# Tuning a helical minibinder against a thioredoxin family protein

The target is a thioredoxin family protein from Actinomycetes, and the sequence used here may be just one domain of it.

Target sequence: MAVDSQMVELGTPAPDFTLPSVTTGEQVSLKDFDDAPALLVVFLSNHCPYVRHLESQLGTVTANLARVGLATVAISSNDVINYPEDAPERLVDQIGRAGFVFPYLYDASQEAARAYRAACTPDFFLYDRGRLLAYRGAMRSGGSP

The binder is a 68-residue minibinder, built from two helices joined by a loop.

Starting design: QNIEIFLYKREIRYYEDRLRRVLERVKRNGDSDDTDREIARILAKLIFLRFRLEELEEEEERERERAQ

Co-folded model of the target and the binder:
Amino acid sequence: MAVDSQMVELGTPAPDFTLPSVTTGEQVSLKDFDDAPALLVVFLSNHCPYVRHLESQLGTVTANLARVGLATVAISSNDVINYPEDAPERLVDQIGRAGFVFPYLYDASQEAARAYRAACTPDFFLYDRGRLLAYRGAMRSGGSP
Amino acid sequence: QNIEIFLYKREIRYYEDRLRRVLERVKRNGDSDDTDREIARILAKLIFLRFRLEELEEEEERERERAQ
Repeated sequence: MAVDSQMVELGTPAPDFTLPSVTTGEQVSLKDFDDAPALLVVFLSNHCPYVRHLESQLGTVTANLARVGLATVAISSNDVINYPEDAPERLVDQIGRAGFVFPYLYDASQEAARAYRAACTPDFFLYDRGRLLAYRGAMRSGGSP
Repeated sequence: QNIEIFLYKREIRYYEDRLRRVLERVKRNGDSDDTDREIARILAKLIFLRFRLEELEEEEERERERAQ
């Protein structure tokens, strides 16, 4: 873990996005979450074994924390030609399997992944009310945060 | 393992109580950079603790089923 890179990234404003929901096709933007006192932006994929391992836990944890004001939005940025299991219809399958109750967005151009500097899946970006980065990390089975 | 689950539940309660108190201060006094950061920090901790608790409870359930 690179402690220096985490220190440089804290306090960074959340990059904007406007991306389609895989379930509804509607465009979802960063501003749609303006009322939330905290926003978790998480980069996910359907094919990733680390994501597969924690996905039901993620569904449960984010649903529980929504009650205290945490909004969550997930983004998949993988190239579906190279990763057909990450096509939007496969992400819909994942939503049902994992019990996700947050919007899951499709970043076909990978512009959001580049703007956030997302490096892996899962990759968690937690933003405060002012949308300044308060925490960044990845979560894996058996690992520390 | 039962002791680990107990300790995580206690720590979650501690941070949930802290969050409630900060949110009450915000209602009285309004938002500030300090309270915004504190809320996000508490939520980051709660995310981690709840992931660990879910993992431990699943492990305990699997062990109980194997012992049956």

The site on the target combines a helix bearing Gln57, Val61, Leu65 and Val68, strands bearing Leu126 and Tyr135, and loops bearing Pro37, Arg129 and Met139. The binder meets it mostly with its second helix. Each trial makes one mutation in the best design so far, which at first is the starting design. All structures and binding effects here are computed, not measured, and may be mistaken.

## 1. L43D

Leu43, in the binder's second helix, only brushes the target's Ala38, Leu65, Val68 and Leu126. By the model's reckoning, the L43D variant is a much weaker binder than the starting design.

No reliable bound structure emerges. These neighbours are all nonpolar, so aspartate probably has to shed water with nothing to compensate its charge. Leucine stays.

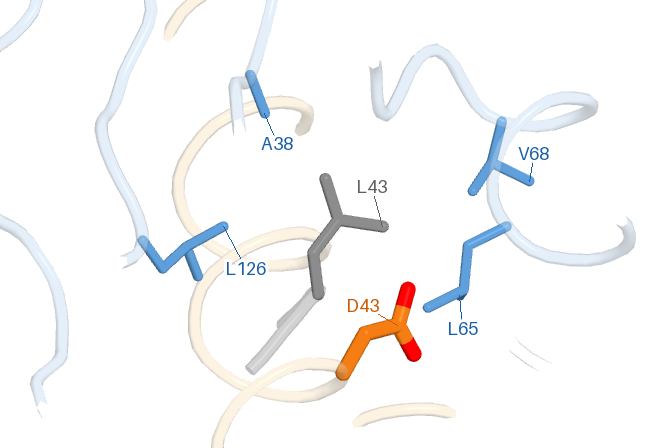
L43D beside the target's Ala38, Leu65, Val68 and Leu126, with the old side chain gray, the new one orange and target residues blue. Throughout, dashed lines are the polar contacts of just the one model drawn; the description keeps to bonds found in a majority of the models.

## 2. E55W

Farther along that helix, Glu55 hydrogen bonds to the target's Ser141 and the backbone of Gly142. The computed outcome of E55W is roughly flat for binding.

Tryptophan gives up those bonds and rests against the target's His53. The new packing may offset the loss, or this position may simply matter little. Glutamate is retained.

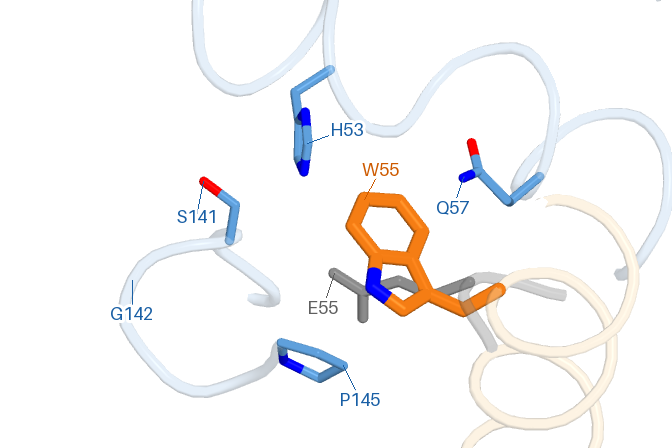
E55W with the target's His53, Gln57, Ser141, Gly142 and Pro145.

## 3. F51V

The binder's Phe51 nestles among Leu54, Gln57, Leu58, Val61, Phe124 and Met139 of the target. With F51V, the binder is predicted to bind far less strongly.

The model cannot place this variant with confidence. Valine is hydrophobic but short, and likely leaves much of the ring's pocket empty. The mutation is dropped.

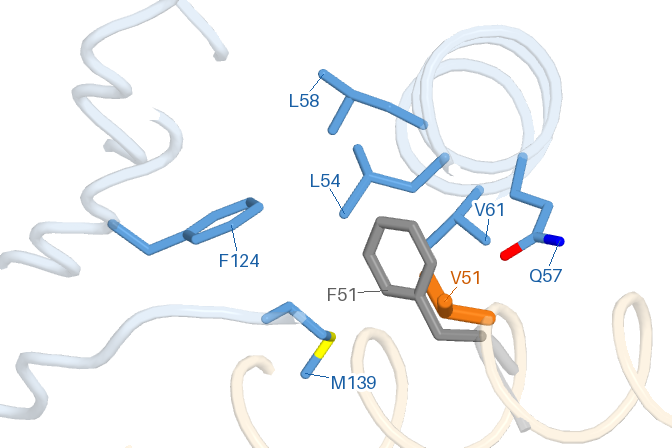
F51V, laid onto the earlier design's pose, among the target's Leu54, Leu58, Val61, Phe124 and Met139.

## 4. D36E

Asp36, early in the binder's second helix, lies against the target's Arg129 and forms a salt bridge with it. When D36E is evaluated for binding, the prediction is strongly unfavorable.

The variant's position on the target becomes uncertain. Glutamate keeps the charge but adds a methylene group, which suggests that the salt bridge depends on exact reach. Aspartate remains.

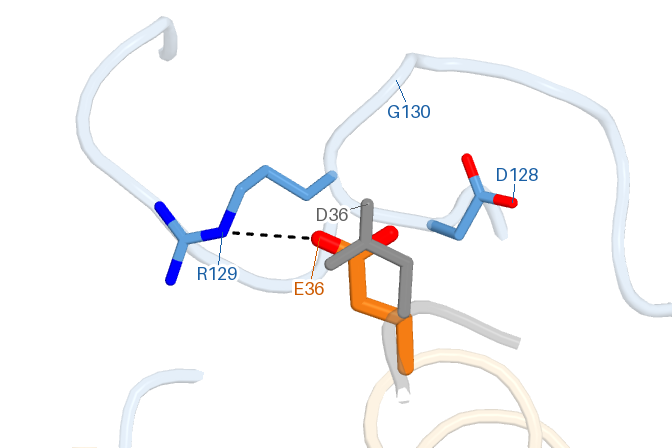
D36E near the target's Asp128, Arg129 and Gly130.

## 5. I47T

Ile47, midway along the binder's second helix, presses against the target's Leu65 and Leu70. I47T leaves the binder's predicted hold much looser.

There is no dependable complex to inspect. Threonine branches like isoleucine, but it is smaller and brings a hydroxyl that probably finds no partner among the leucines. Isoleucine is kept.

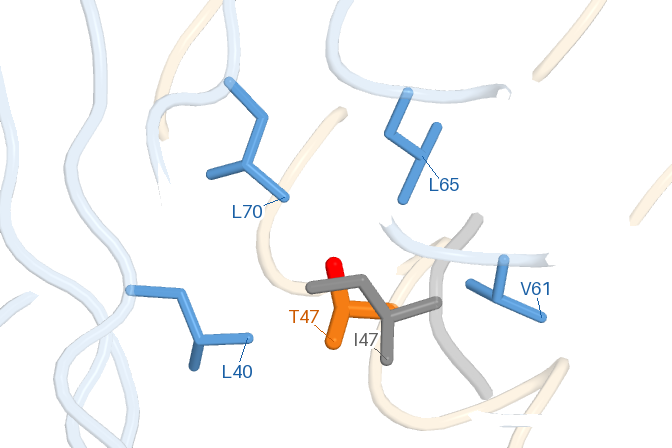
I47T with the target's Leu40, Val61, Leu65 and Leu70.

## 6. F51R

F51R puts arginine in place of the binder's ring that sits among the target's Leu54, Leu58, Val61, Phe124 and Met139. The model rates it a far weaker binder than the best design so far.

It finds no convincing way to dock. Arginine has length, but burying its charge in a greasy pocket is likely costly. Phe51 stays.

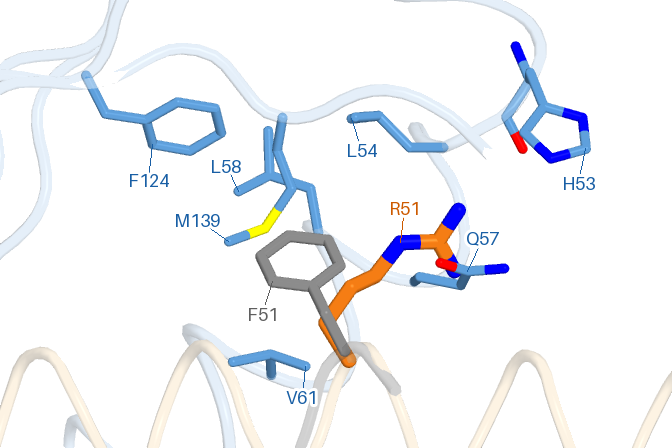
F51R, laid onto the earlier design's pose, among the target's His53, Leu54, Val61, Phe124 and Met139.

## 7. L46I

The binder's Leu46 leans on the target's Leu65, and L46I swaps it for its isomer. The computed outcome is sharply negative for binding.

No trustworthy pose results, and that modest contact does not explain so large an effect. Isoleucine branches closer to the backbone, which might disturb the helix or its packing. The swap is discarded.

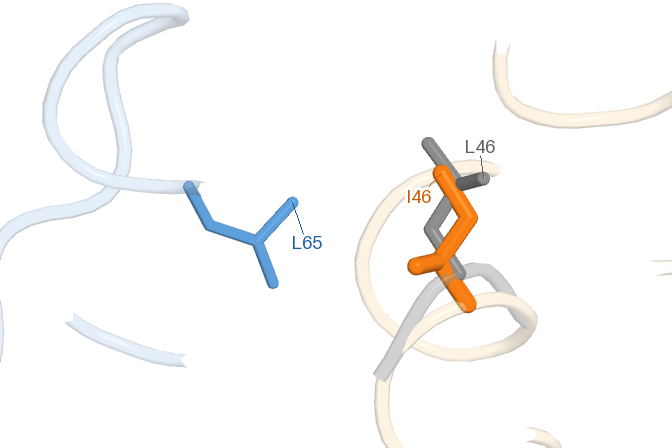
L46I next to the target's Leu65.

## 8. R50W

Arg50, in the binder's second helix, lies across the target's Val61 and Leu65. Given R50W, the binder is expected to bind less strongly.

Tryptophan touches the same residues, and the binder's Leu23 now reaches the target's Val68. However, the binder's Ile47 loses Leu65 and Leu70, and its Phe51 loses Val61. The bulky ring seems to pry these neighbours away, and it is not carried forward.

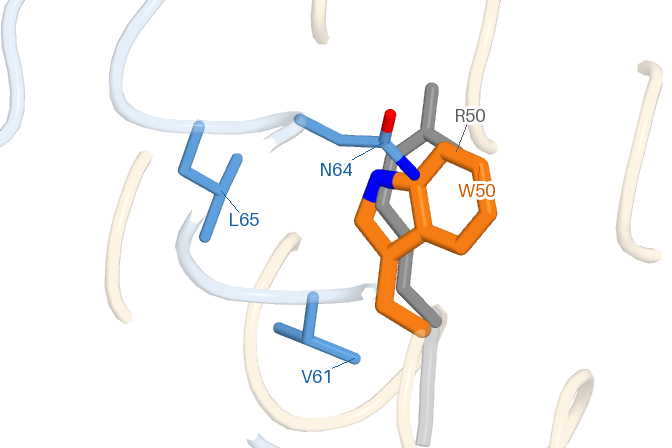
R50W over the target's Val61, Asn64 and Leu65.

## 9. R37L

Arg37, near the start of the binder's second helix, just grazes the target's Asp128. The model's call on R37L is highly unfavorable for binding.

The binder can no longer be confidently positioned. So faint a contact explains little, though losing a positive charge near Asp128 could contribute. Arginine is retained.

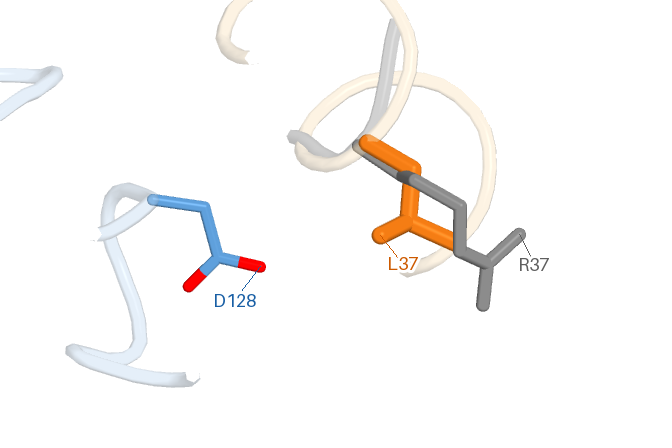
R37L, laid onto the earlier design's pose, near the target's Asp128.

## 10. I47V

I47V trims a methyl group from the binder's Ile47, which contacts the target's Leu65 and Leu70. It leaves the predicted hold about as it was.

Valine keeps Leu65 and loses Leu70, while the binder's Ala44 settles against the target's Leu126. Since valine is close to threonine in size, the polar hydroxyl was probably the trouble in I47T. With no clear gain, isoleucine stays.

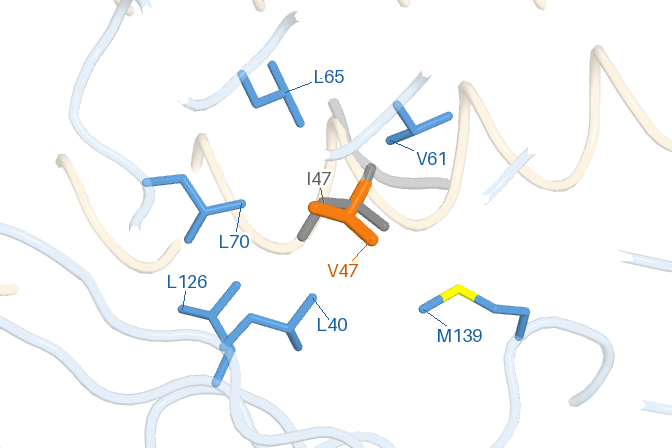
I47V among the target's Leu40, Val61, Leu65, Leu70, Leu126 and Met139.

## 11. R50E

R50E reverses the charge of the binder's Arg50, which rests on the target's Val61 and Leu65. By the model's reckoning, this variant is a stronger binder than the best design so far.

Glutamate still touches Val61, gives up Leu65 and hydrogen bonds to the target's Asn64. Together with R50W, this suggests the position favors a compact polar partner for Asn64 over bulk. The R50E variant becomes the best design so far.

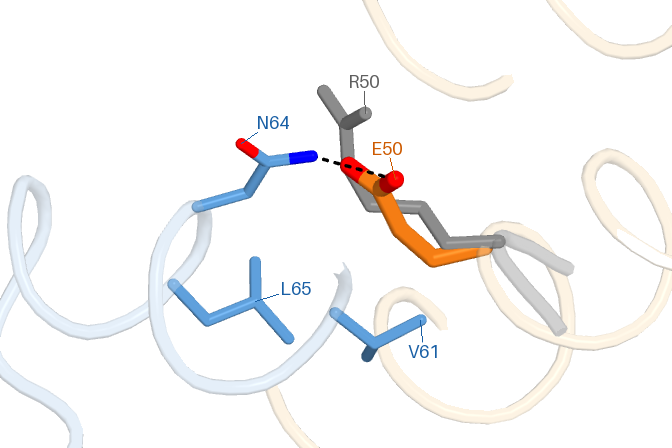
R50E with the target's Val61, Asn64 and Leu65.

## 12. D31P

Asp31, in the binder's loop, touches the target's Arg129 and forms a salt bridge with it. For D31P, the computed outcome is negative for binding.

Proline maintains contact with Arg129 but cannot pair with its charge. The missing salt bridge is the likely cost, though a stiffer loop may also matter. Aspartate is kept.

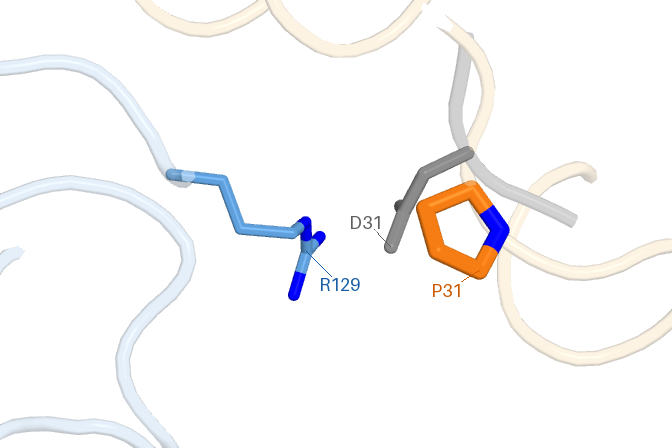
D31P beside the target's Arg129.

## 13. I39L

Ile39, in the binder's second helix, makes only glancing contact with the target's Pro37. Carrying I39L, the binder is predicted to bind much less strongly.

The model settles on no reliable arrangement, which the contacts do not account for. The shape of this side chain might matter to the binder's own fold. Isoleucine remains.

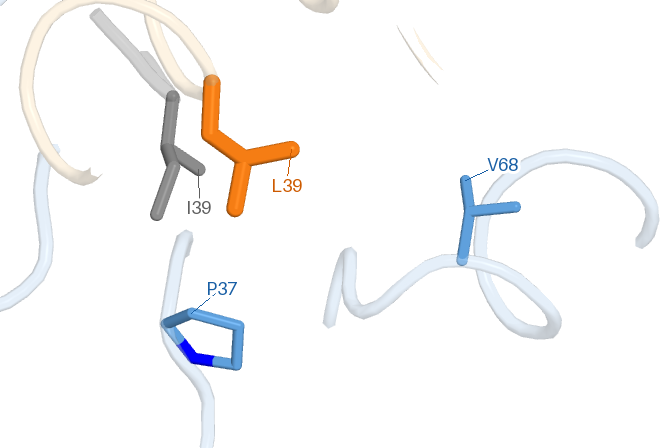
I39L near the target's Pro37 and Val68.

## 14. F51L

F51L offers leucine to the target pocket where the binder's Phe51 meets Leu54, Gln57, Leu58, Val61, Phe124 and Met139. Its predicted effect on binding is unfavorable.

Leucine holds on to Gln57, Val61 and Met139 but misses Leu54, Leu58 and Phe124. Across the substitutions here, the pocket appears to need both hydrophobicity and enough volume to fill it. Phenylalanine stays.

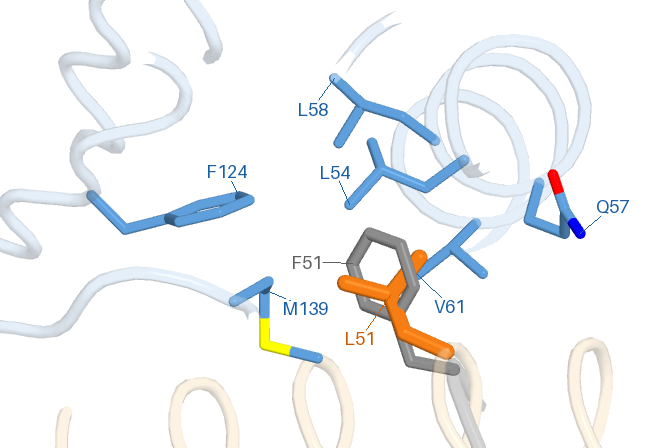
F51L among the target's Leu54, Gln57, Leu58, Val61, Phe124 and Met139.

## 15. E54D

The binder's Glu54 lies along Gln57 and Thr60 on the target's helix. E54D leaves the modelled hold far looser.

Aspartate reaches Gln57 but not Thr60. The charge is unchanged, so shorter reach is a plausible cause, perhaps compounded by aspartate's poorer fit in helices. The mutation is set aside.

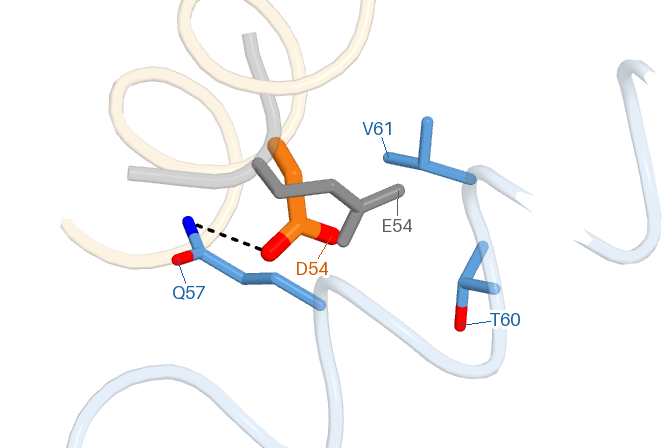
E54D facing the target's Gln57, Thr60 and Val61.

## 16. I47A

In the best design so far, Ile47 contacts the target's Leu65, Leu70 and Leu126. The model judges the I47A variant a much weaker binder.

Alanine only skims Val61 and Leu65. Elsewhere, the binder's Glu50 loses its hydrogen bond to Asn64, its Glu54 leaves Thr60, and its Asp31 no longer packs against Arg129. A nonpolar side chain of at least valine's size seems necessary to seat the helix, so Ile47 is kept.

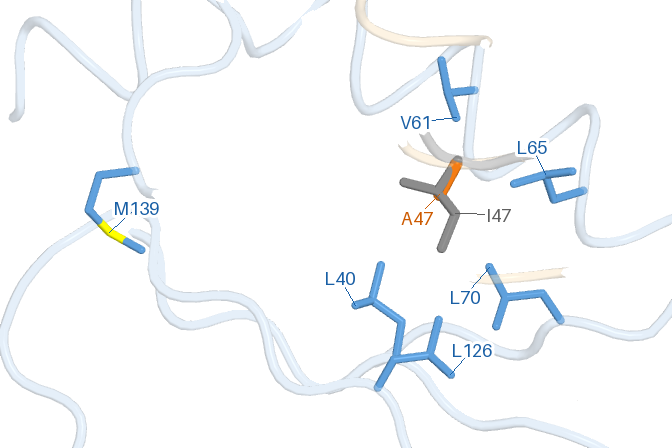
I47A among the target's Leu40, Val61, Leu65, Leu70, Leu126 and Met139.

## 17. A44V

Ala44, in the binder's second helix, is only lightly in touch with Leu126 and Tyr135 on the target's strands. The computed outcome of A44V is positive for binding.

Valine sits snugly against both, apparently filling space that alanine left open. The binder's Leu23 also gains contact with the target's Pro37, and its Phe48 with Tyr135. A44V joins R50E in the best design so far.

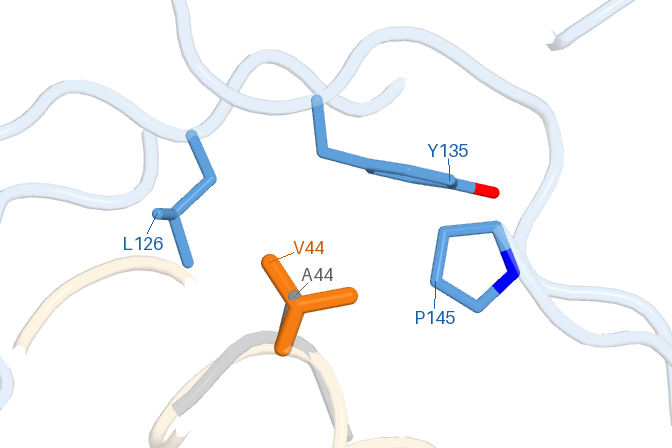
A44V with the target's Leu126, Tyr135 and Pro145.

## 18. L43Y

The binder's Leu43 now rests against the target's Leu70. With L43Y, the binder is expected to bind more strongly.

Tyrosine spreads across the target's Pro37, Ala38, Val68, Gly69 and Leu70, and hydrogen bonds to the backbone of Val68. Contacts also appear between the binder's Glu16 and Val68, its Ile47 and Leu40, and its Glu50 and Asn64. Unlike aspartate, tyrosine probably suits this patch because it covers nonpolar surface while offering an uncharged polar tip. L43Y is carried forward.

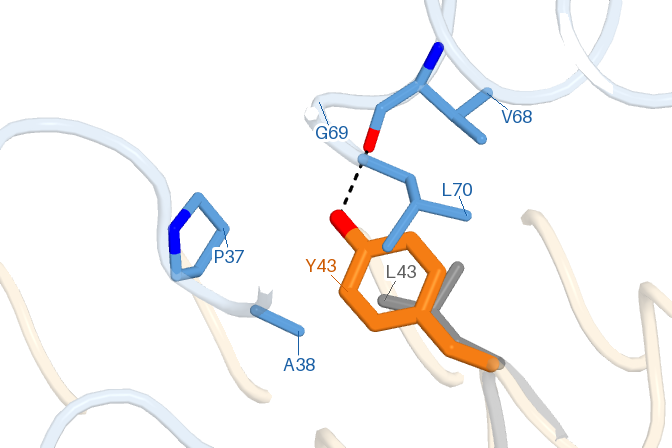
L43Y against the target's Pro37, Ala38, Val68, Gly69 and Leu70.

## 19. E54Q

E54Q removes the charge from the binder's Glu54, which contacts the target's Gln57 and Thr60. Evaluated against the best design so far, it is predicted to be about neutral for binding.

Glutamine preserves both contacts, and the binder's Phe48 picks up the target's Gly143. Alongside E54D, this suggests that length matters more here than charge. Glutamate is retained.

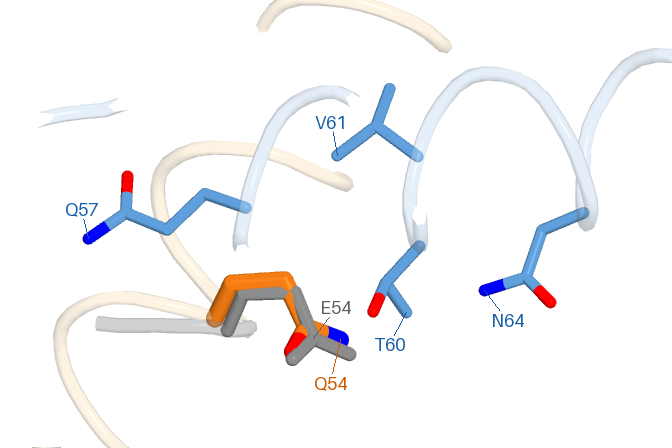
E54Q facing the target's Gln57, Thr60, Val61 and Asn64.

## The final design

The best design overall is L43Y/A44V/R50E. It is predicted to bind far better than the starting design, and the model is confident in its interface.

Final design: QNIEIFLYKREIRYYEDRLRRVLERVKRNGDSDDTDREIARIYVKLIFLEFRLEELEEEEERERERAQ

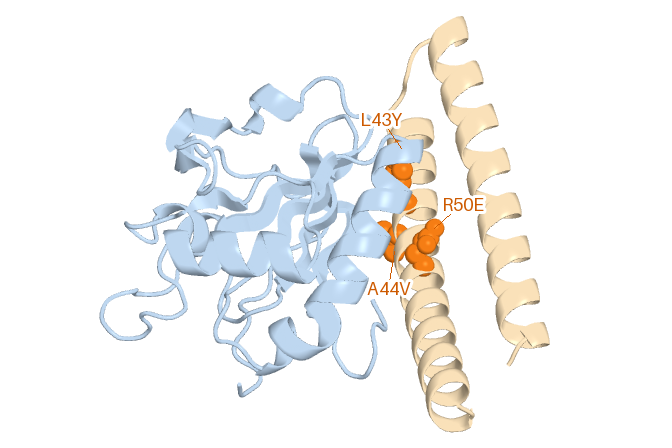
The whole final complex, with the target pale blue, the binder pale orange and side chains that differ from the start as orange spheres.

## What this target wants from a binder

The predictions favor a well-filled hydrophobic face on the binder's second helix. Position 51 does best with phenylalanine in the pocket by the target's Leu58, Val61 and Met139. Position 47 needs a nonpolar side chain such as isoleucine or valine against Leu65. Valine at 44 fills the space by Leu126 and Tyr135, and tyrosine at 43 covers the patch around Pro37 and Leu70 while bonding to Val68's backbone.

Around that core, they favor polar residues with the proper reach: aspartates at binder positions 31 and 36 for the target's Arg129, glutamate at 50 for Asn64, and glutamate or glutamine at 54 for Gln57 and Thr60. Position 55 appears more forgiving.

The changes to avoid, in these predictions, are a charge at binder position 43 or 51, a smaller residue at 51, threonine or alanine at 47, and a bulky ring at 50. The binder's Arg37, Ile39 and Leu46 are also best left alone, since the one substitution tried at each carries a large predicted cost despite their modest contact with the target.